Researcher: The target is filamentous hemagglutinin from Pseudomonas, possibly one domain of it. Its site spans helices, strands and loops, and the binder is an antibody Fv, with heavy (HC) and light (LC) chains each numbered sequentially.

Target: MKRLGVPDNAAGRQMLTDHLALSAKTEGNVINTFSNQYGKFEVKESLFVGPSGKAANFQSTFQVLGDGTRKLSTVIPLH

Starting Fv: VH: QVQLVQSGAEVKKPGSSVKVSCKASGGSISDSAVHWVRQAPGQGLEYLGYIDTTENTANYNEKFKGRVTITADKSTSTAYMELSSLRSEDTAVYYCARNSITTVTPTDYYWGQGTMVTVSS VL: DVVMTQSPLSLPVTLGQPASISCRSSQSLEDFDGDQYLYWFQQRPGQSPRRLIYKASNRDSGVPDRFSGSGSGTDFTLKISRVEAEDVGVYYCMQYDHFPVTFGQGTKLEIK

Here is the predicted structure of the unmutated complex.
Amino acid sequence: MKRLGVPDNAAGRQMLTDHLALSAKTEGNVINTFSNQYGKFEVKESLFVGPSGKAANFQSTFQVLGDGTRKLSTVIPLH
Amino acid sequence: QVQLVQSGAEVKKPGSSVKVSCKASGGSISDSAVHWVRQAPGQGLEYLGYIDTTENTANYNEKFKGRVTITADKSTSTAYMELSSLRSEDTAVYYCARNSITTVTPTDYYWGQGTMVTVSS
Amino acid sequence: DVVMTQSPLSLPVTLGQPASISCRSSQSLEDFDGDQYLYWFQQRPGQSPRRLIYKASNRDSGVPDRFSGSGSGTDFTLKISRVEAEDVGVYYCMQYDHFPVTFGQGTKLEIK
Repeated sequence: MKRLGVPDNAAGRQMLTDHLALSAKTEGNVINTFSNQYGKFEVKESLFVGPSGKAANFQSTFQVLGDGTRKLSTVIPLH
Repeated sequence: QVQLVQSGAEVKKPGSSVKVSCKASGGSISDSAVHWVRQAPGQGLEYLGYIDTTENTANYNEKFKGRVTITADKSTSTAYMELSSLRSEDTAVYYCARNSITTVTPTDYYWGQGTMVTVSS
Repeated sequence: DVVMTQSPLSLPVTLGQPASISCRSSQSLEDFDGDQYLYWFQQRPGQSPRRLIYKASNRDSGVPDRFSGSGSGTDFTLKISRVEAEDVGVYYCMQYDHFPVTFGQGTKLEIK
């Protein structure tokens, strides 16, 4: 996160939250789906460009709730 | 504000099909789940399914699988529900309802005005 | 499917008195961070349903503060602190944690 220029505070967490909310709404970025005893899940890939101008790919796992709402479960930065 | 406006009442014969429309006014149906729920006269609410307009994928209640088709046209901000092989017990008011697919902020939940579908011989 | 059970199904109430509606789910509606994925809807006579409460306890915009929701896991309650004439209608709980979403049977609130 420091390479991207994202501050380690509430503002930085909000930047990531906003990006991941946009990723949840983005068509065509689903790379995997799976189900288990806890529900249905989608894995999405997205490109985040930080305040430094540097970028990272994220793999984000969303739980799909019964009404279609996406809830972030995990995020994995890729290199 | 977004409003959901549904197509008008329909009278159908057994064995036919009905297609109900649900148009978003004052907004779009992008990034939404559009649900279909029905209510027989004097009865409770019964869920048919929804379409995810981001992924363009429909999800059906198993009770109606094979008889219901849910689609959306984002260019006209309209969702559709088609119910085939109609029977008298399908007589109901059919509602659409919409929520956003994101959990970042509390989402509004809008209902259409309802469409009466009467199935009689 | 998650079964939602409401009680009572018929609720006659004197104007100005409190009302309480129970909703029980066959499975927990709690997620990992404690959120409870339950809606309460109000359907006035001849109208479409209207959401009152989301996540079990949060009032929607424009919903009077005499309405409150509580509960967790499998047991949920909608309370009206003082019933008014405009509160007549049918109240539904709905779970949205698991697909398909499922409704309680409805509770008809009447002024006696």

Modeller: None of these antibodies has been made or tested; structures and binding effects alike are computed.

Researcher: Does HC I101V weaken binding?

Modeller: No, predicted binding looks unaffected, so the parent stays. This CDR-H3 residue loses its contact with target Gly68 but keeps a backbone hydrogen bond to target Arg70, which does not depend on the missing methyl.

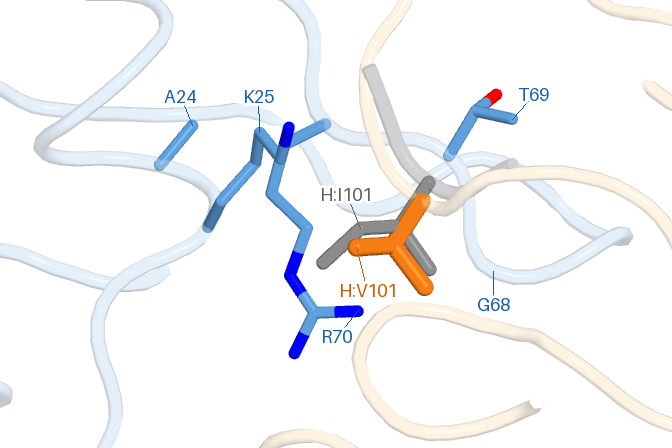
HC I101V near target Gly68 and Arg70, with the old side chain gray, the new one orange and target residues blue. Only one of the repeated predictions is pictured each time, with dashes for its possible hydrogen bonds; the text follows the consensus of the predictions, so the two can differ.

Researcher: Does HC Y50D/I101E raise, lower or preserve binding?

Modeller: It lowers predicted binding. Tyr50 in CDR-H2 and Ile101 both rest against target Gly68, and the mutant cannot be placed reliably. Burying carboxylates there may be costly, though neither mutation can be blamed alone.

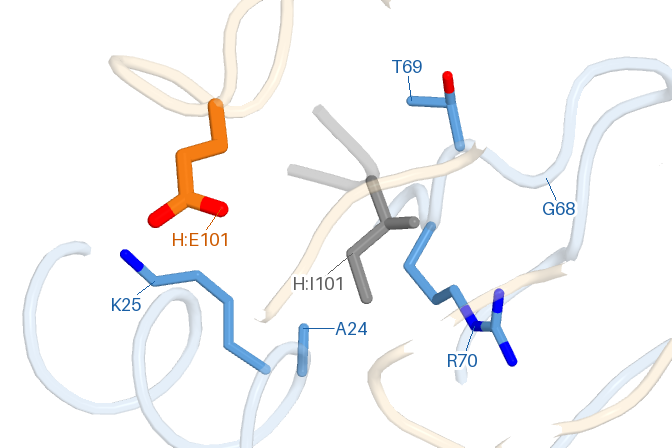
HC I101E overlaid on the parent's pose, near target Gly68 and Arg70.

Researcher: Up, down or flat: how does HC T103E affect binding?

Modeller: Up, in the prediction, making this the parent. Threonine contacts target Arg70 and Lys71, hydrogen-bonding to the former's backbone. Glutamate lies against target Thr69 and Lys71, where its negative charge plausibly suits the lysine. HC Glu55 also switches its salt bridge from target Lys44 to Arg70.

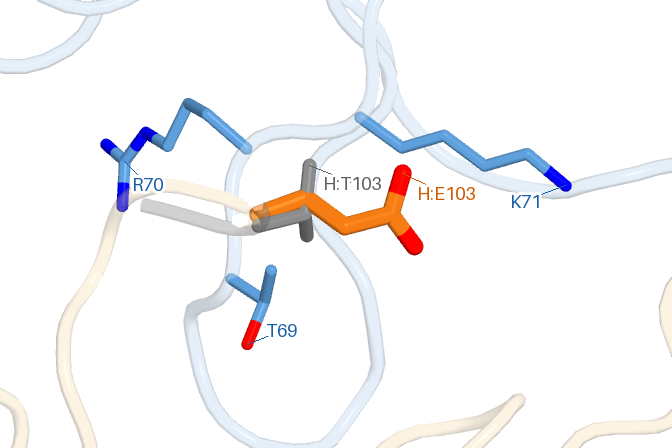
HC T103E beside target Thr69, Arg70 and Lys71.

Researcher: Judge LC Y96F: does binding drop?

Modeller: Yes, it is predicted to drop. This CDR-L3 residue keeps its contacts with target Gly66 and Asp67 and adds Leu65. The cost may lie elsewhere: HC Glu55 loses target Arg70, and LC Val101 leaves target Gly66.

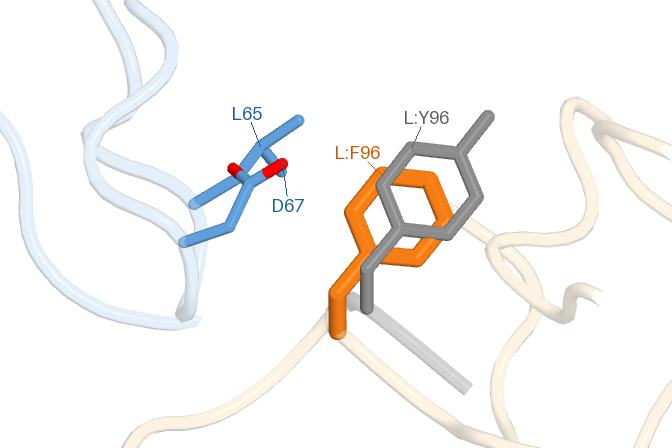
LC Y96F beside target Leu65 and Asp67.

Researcher: Is LC Y37E enhancing, neutral or detrimental for affinity?

Modeller: Strongly detrimental, as modelled. The CDR-L1 tyrosine lies against target Leu65 and Lys71 and hydrogen-bonds to the lysine. Glutamate yields no trustworthy pose, so lost ring packing is only a possible cause.

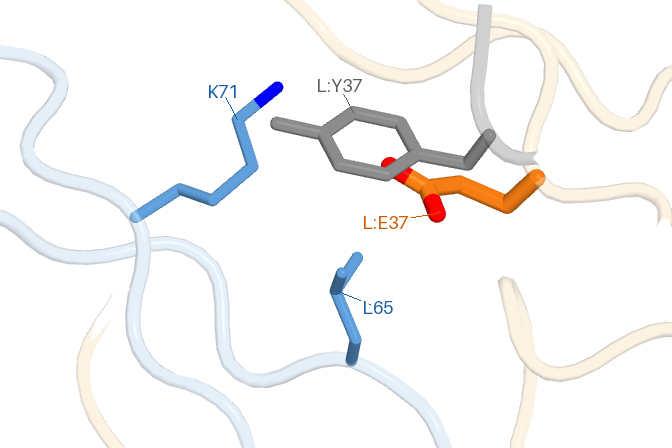
LC Y37E beside target Leu65 and Lys71.

Researcher: Does HC T54A weaken binding?

Modeller: No, computed binding is about the same, and the parent stays. Threonine in CDR-H2 rests on target Lys25 and Glu27, whereas alanine only grazes them, suggesting that this packing contributes little.

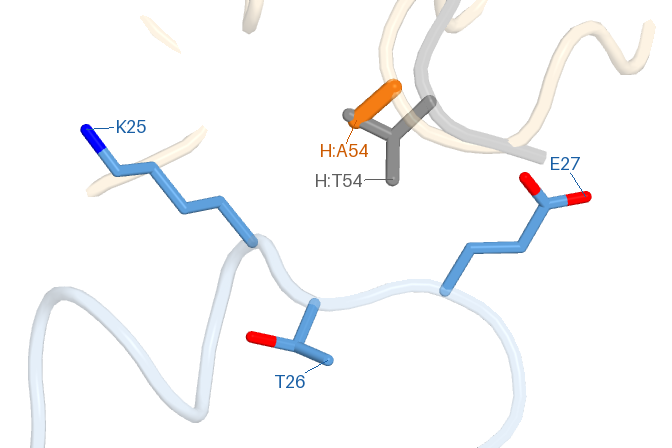
HC T54A beside target Lys25, Thr26 and Glu27.

Researcher: Does HC E103W raise, lower or preserve binding?

Modeller: It lowers modelled binding. Tryptophan keeps target Lys71, leaves Thr69, and reaches Leu20, Ala21, Phe62, Arg70 and Leu72. That broader packing apparently fails to repay the lost charge or the cost of fitting a bulky ring.

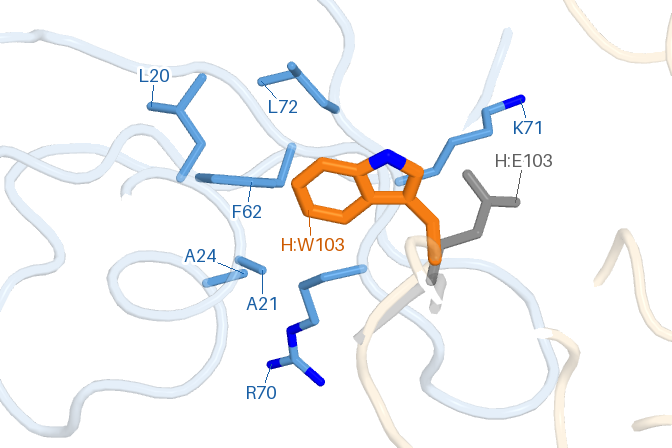
HC E103W among target Leu20, Phe62, Lys71 and Leu72.

Researcher: Up, down or flat for LC D35W?

Modeller: Down, by prediction. The CDR-L1 aspartate forms a salt bridge with target Lys71, while tryptophan finds no lasting contact. LC Phe32 also loses target Lys71 and Ser73, so both charge pairing and nearby packing probably suffer.

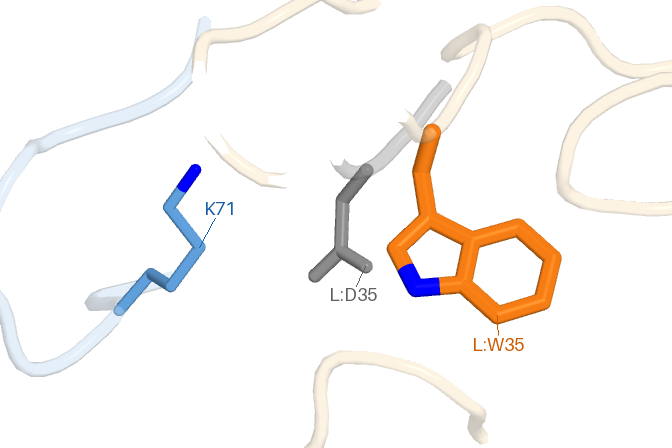
LC D35W with target Lys71.

Researcher: Judge LC F99S: does binding drop?

Modeller: Yes, computed binding drops. Phenylalanine in CDR-L3 covers target Gly66, which serine hardly reaches, and LC Asp97 loses its backbone hydrogen bond to that glycine. The ring may help seat the two loops together.

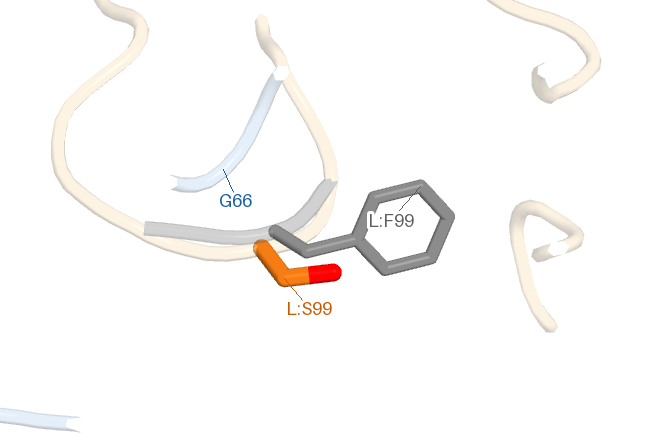
LC F99S with target Gly66.

Researcher: Classify LC Y96P/D97L: enhancing, neutral or detrimental?

Modeller: Enhancing, in the prediction, and this becomes the parent. Both positions keep their backbone hydrogen bonds to target Gly66, and Pro96 adds one to target Asp67. Proline may hold CDR-L3 in a suitable shape, but the credit belongs to the pair.

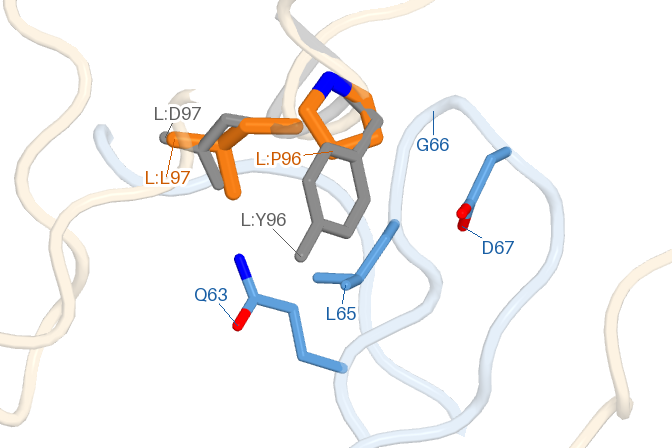
LC Y96P/D97L beside target Gly66 and Asp67.

Researcher: Does LC Y37E weaken binding in this parent?

Modeller: Yes, it is expected to. Glutamate still touches target Leu65 and replaces tyrosine's packing and hydrogen bond to target Lys71 with a salt bridge. LC Lys55 now sits near that lysine, however. Repulsion and the missing ring may outweigh the charge pairing.

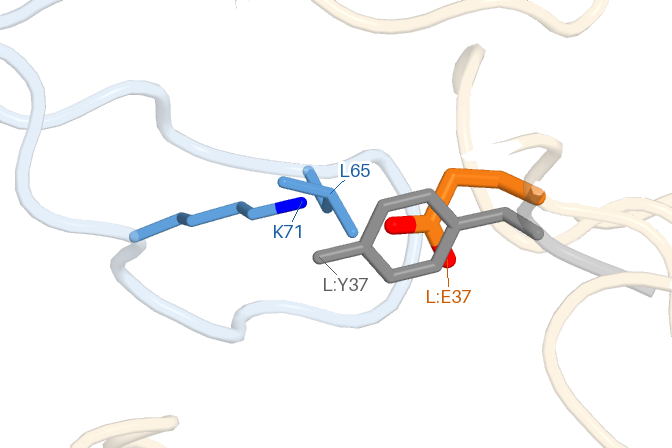
LC Y37E with target Leu65 and Lys71.

Researcher: Does HC E103T with LC L97D raise, lower or preserve binding?

Modeller: It lowers predicted binding sharply. HC Glu103 lies against target Thr69 and Lys71, whereas threonine only brushes Arg70 and Lys71. LC Asp97 keeps the backbone bond to target Gly66. The contacts point toward HC position 103, but the two reversions are not separated.

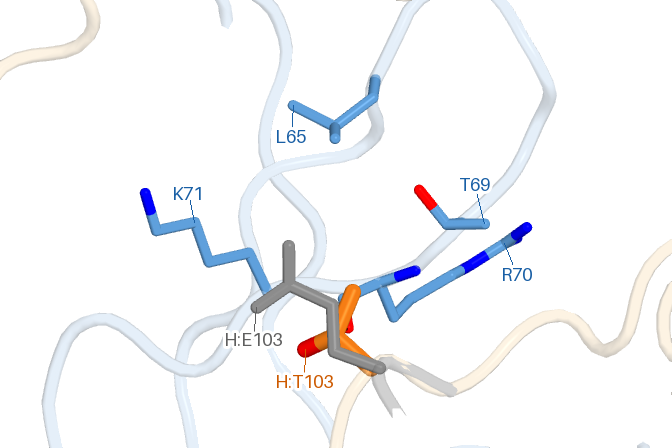
HC E103T near target Thr69, Arg70 and Lys71.

Researcher: Up, down or flat for HC I101V in this parent?

Modeller: Flat, as computed, so isoleucine stays. Either residue makes the backbone hydrogen bond to target Arg70, which seems to matter more than the extra methyl.

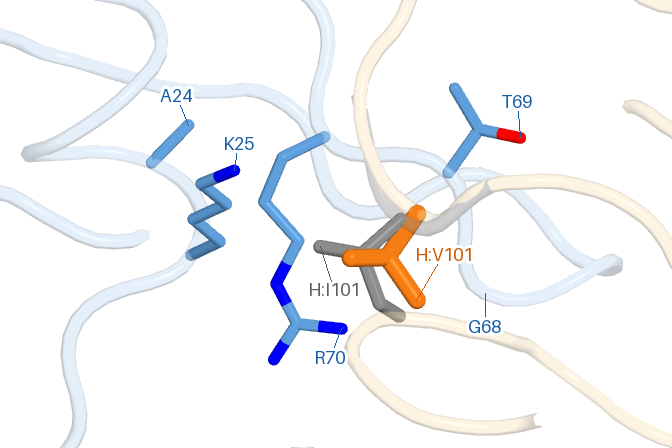
HC I101V near target Lys25, Gly68 and Arg70.

Researcher: Judge HC V104L: does binding drop?

Modeller: No, predicted binding climbs, and this mutant becomes the parent. Valine has no stable target contact in the preceding parent. Leucine, one carbon longer, reaches from CDR-H3 to target Leu20, Ala21 and Leu72, probably burying a hydrophobic patch between helix and strand.

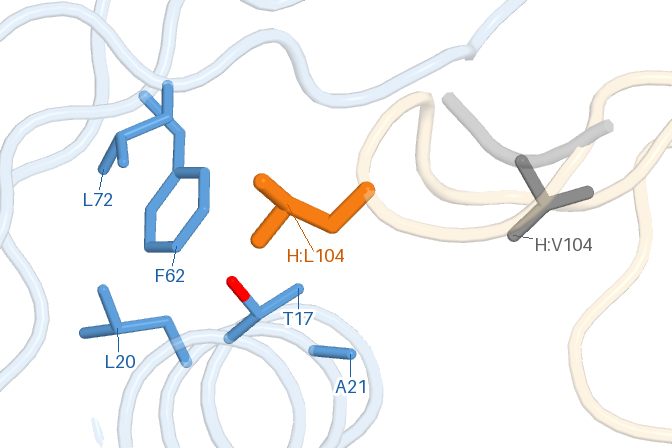
HC V104L near target Leu20, Ala21 and Leu72, with the earlier binder overlaid on the new pose.

Researcher: Classify HC I101V/L104T: enhancing, neutral or detrimental?

Modeller: Detrimental, by prediction. Val101 retains the contacts with target Lys25 and Arg70, but the shorter, polar Thr104 loses the hydrophobic patch. Since I101V alone looks neutral in earlier parents, L104T is the likelier cause.

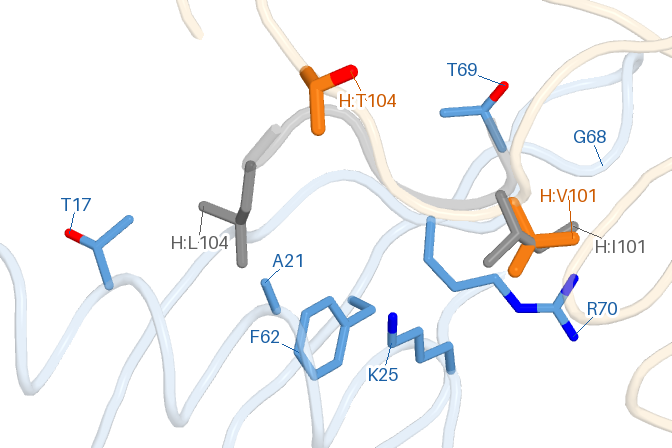
HC I101V/L104T near target Ala21, Lys25 and Arg70.

Researcher: Does HC T54N with LC Y37S weaken binding?

Modeller: Yes, modelled binding falls steeply. HC Asn54 trades packing against target Lys25 for a hydrogen bond to its backbone. LC Ser37 loses tyrosine's hold on target Leu65 and Lys71. The Y37E mutants suggest that the lost tyrosine is responsible, though asparagine may contribute.

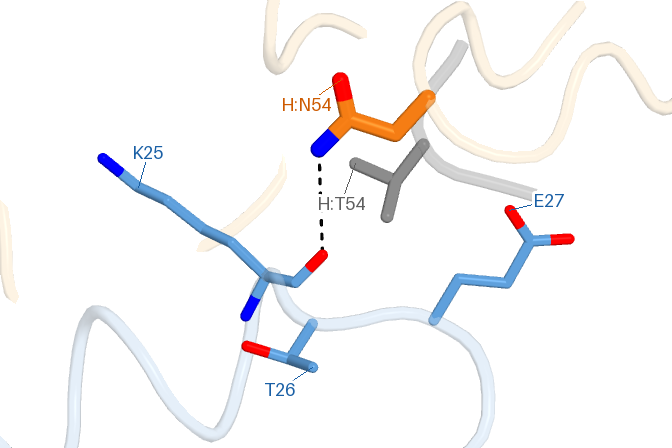
HC T54N beside target Lys25, Thr26 and Glu27.

Researcher: Which design ranks highest overall?

Modeller: The one carrying HC T103E/V104L and LC Y96P/D97L. Its predicted binding is far better than the starting Fv's, with moderate confidence in the interface.

Final Fv: VH: QVQLVQSGAEVKKPGSSVKVSCKASGGSISDSAVHWVRQAPGQGLEYLGYIDTTENTANYNEKFKGRVTITADKSTSTAYMELSSLRSEDTAVYYCARNSITELTPTDYYWGQGTMVTVSS VL: DVVMTQSPLSLPVTLGQPASISCRSSQSLEDFDGDQYLYWFQQRPGQSPRRLIYKASNRDSGVPDRFSGSGSGTDFTLKISRVEAEDVGVYYCMQPLHFPVTFGQGTKLEIK

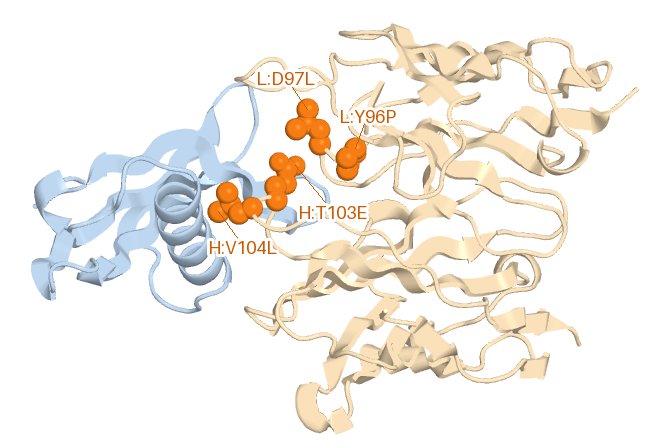
The final complex, target pale blue and binder pale orange, with side chains that differ from the start as orange spheres.

Researcher: What does this target want from a binder?

Modeller: The predictions favor acidic side chains around its basic strand: LC Asp31, Asp33 and Asp35 and HC Glu103 near target Lys71, and HC Asp52 and Glu55 near target Arg70. They also favor HC Leu104 on the hydrophobic patch, LC Tyr37 across target Leu65 and Lys71, and LC Phe99 over target Gly66. Backbone hydrogen bonds complete the interface, from the LC Pro96/Leu97 pair to the target's Gly66–Asp67 loop and from HC position 101 to target Arg70.

Valine at HC 101 and alanine at HC 54 look tolerated. The predictions disfavor removing the rings at LC 37 or 99, tryptophan at HC 103 or LC 35, phenylalanine at LC 96, a short side chain at HC 104, and acids at HC 50 and 101 together. Extra packing or a new salt bridge does not by itself improve predicted binding, because it has to repay whatever the old residue provides.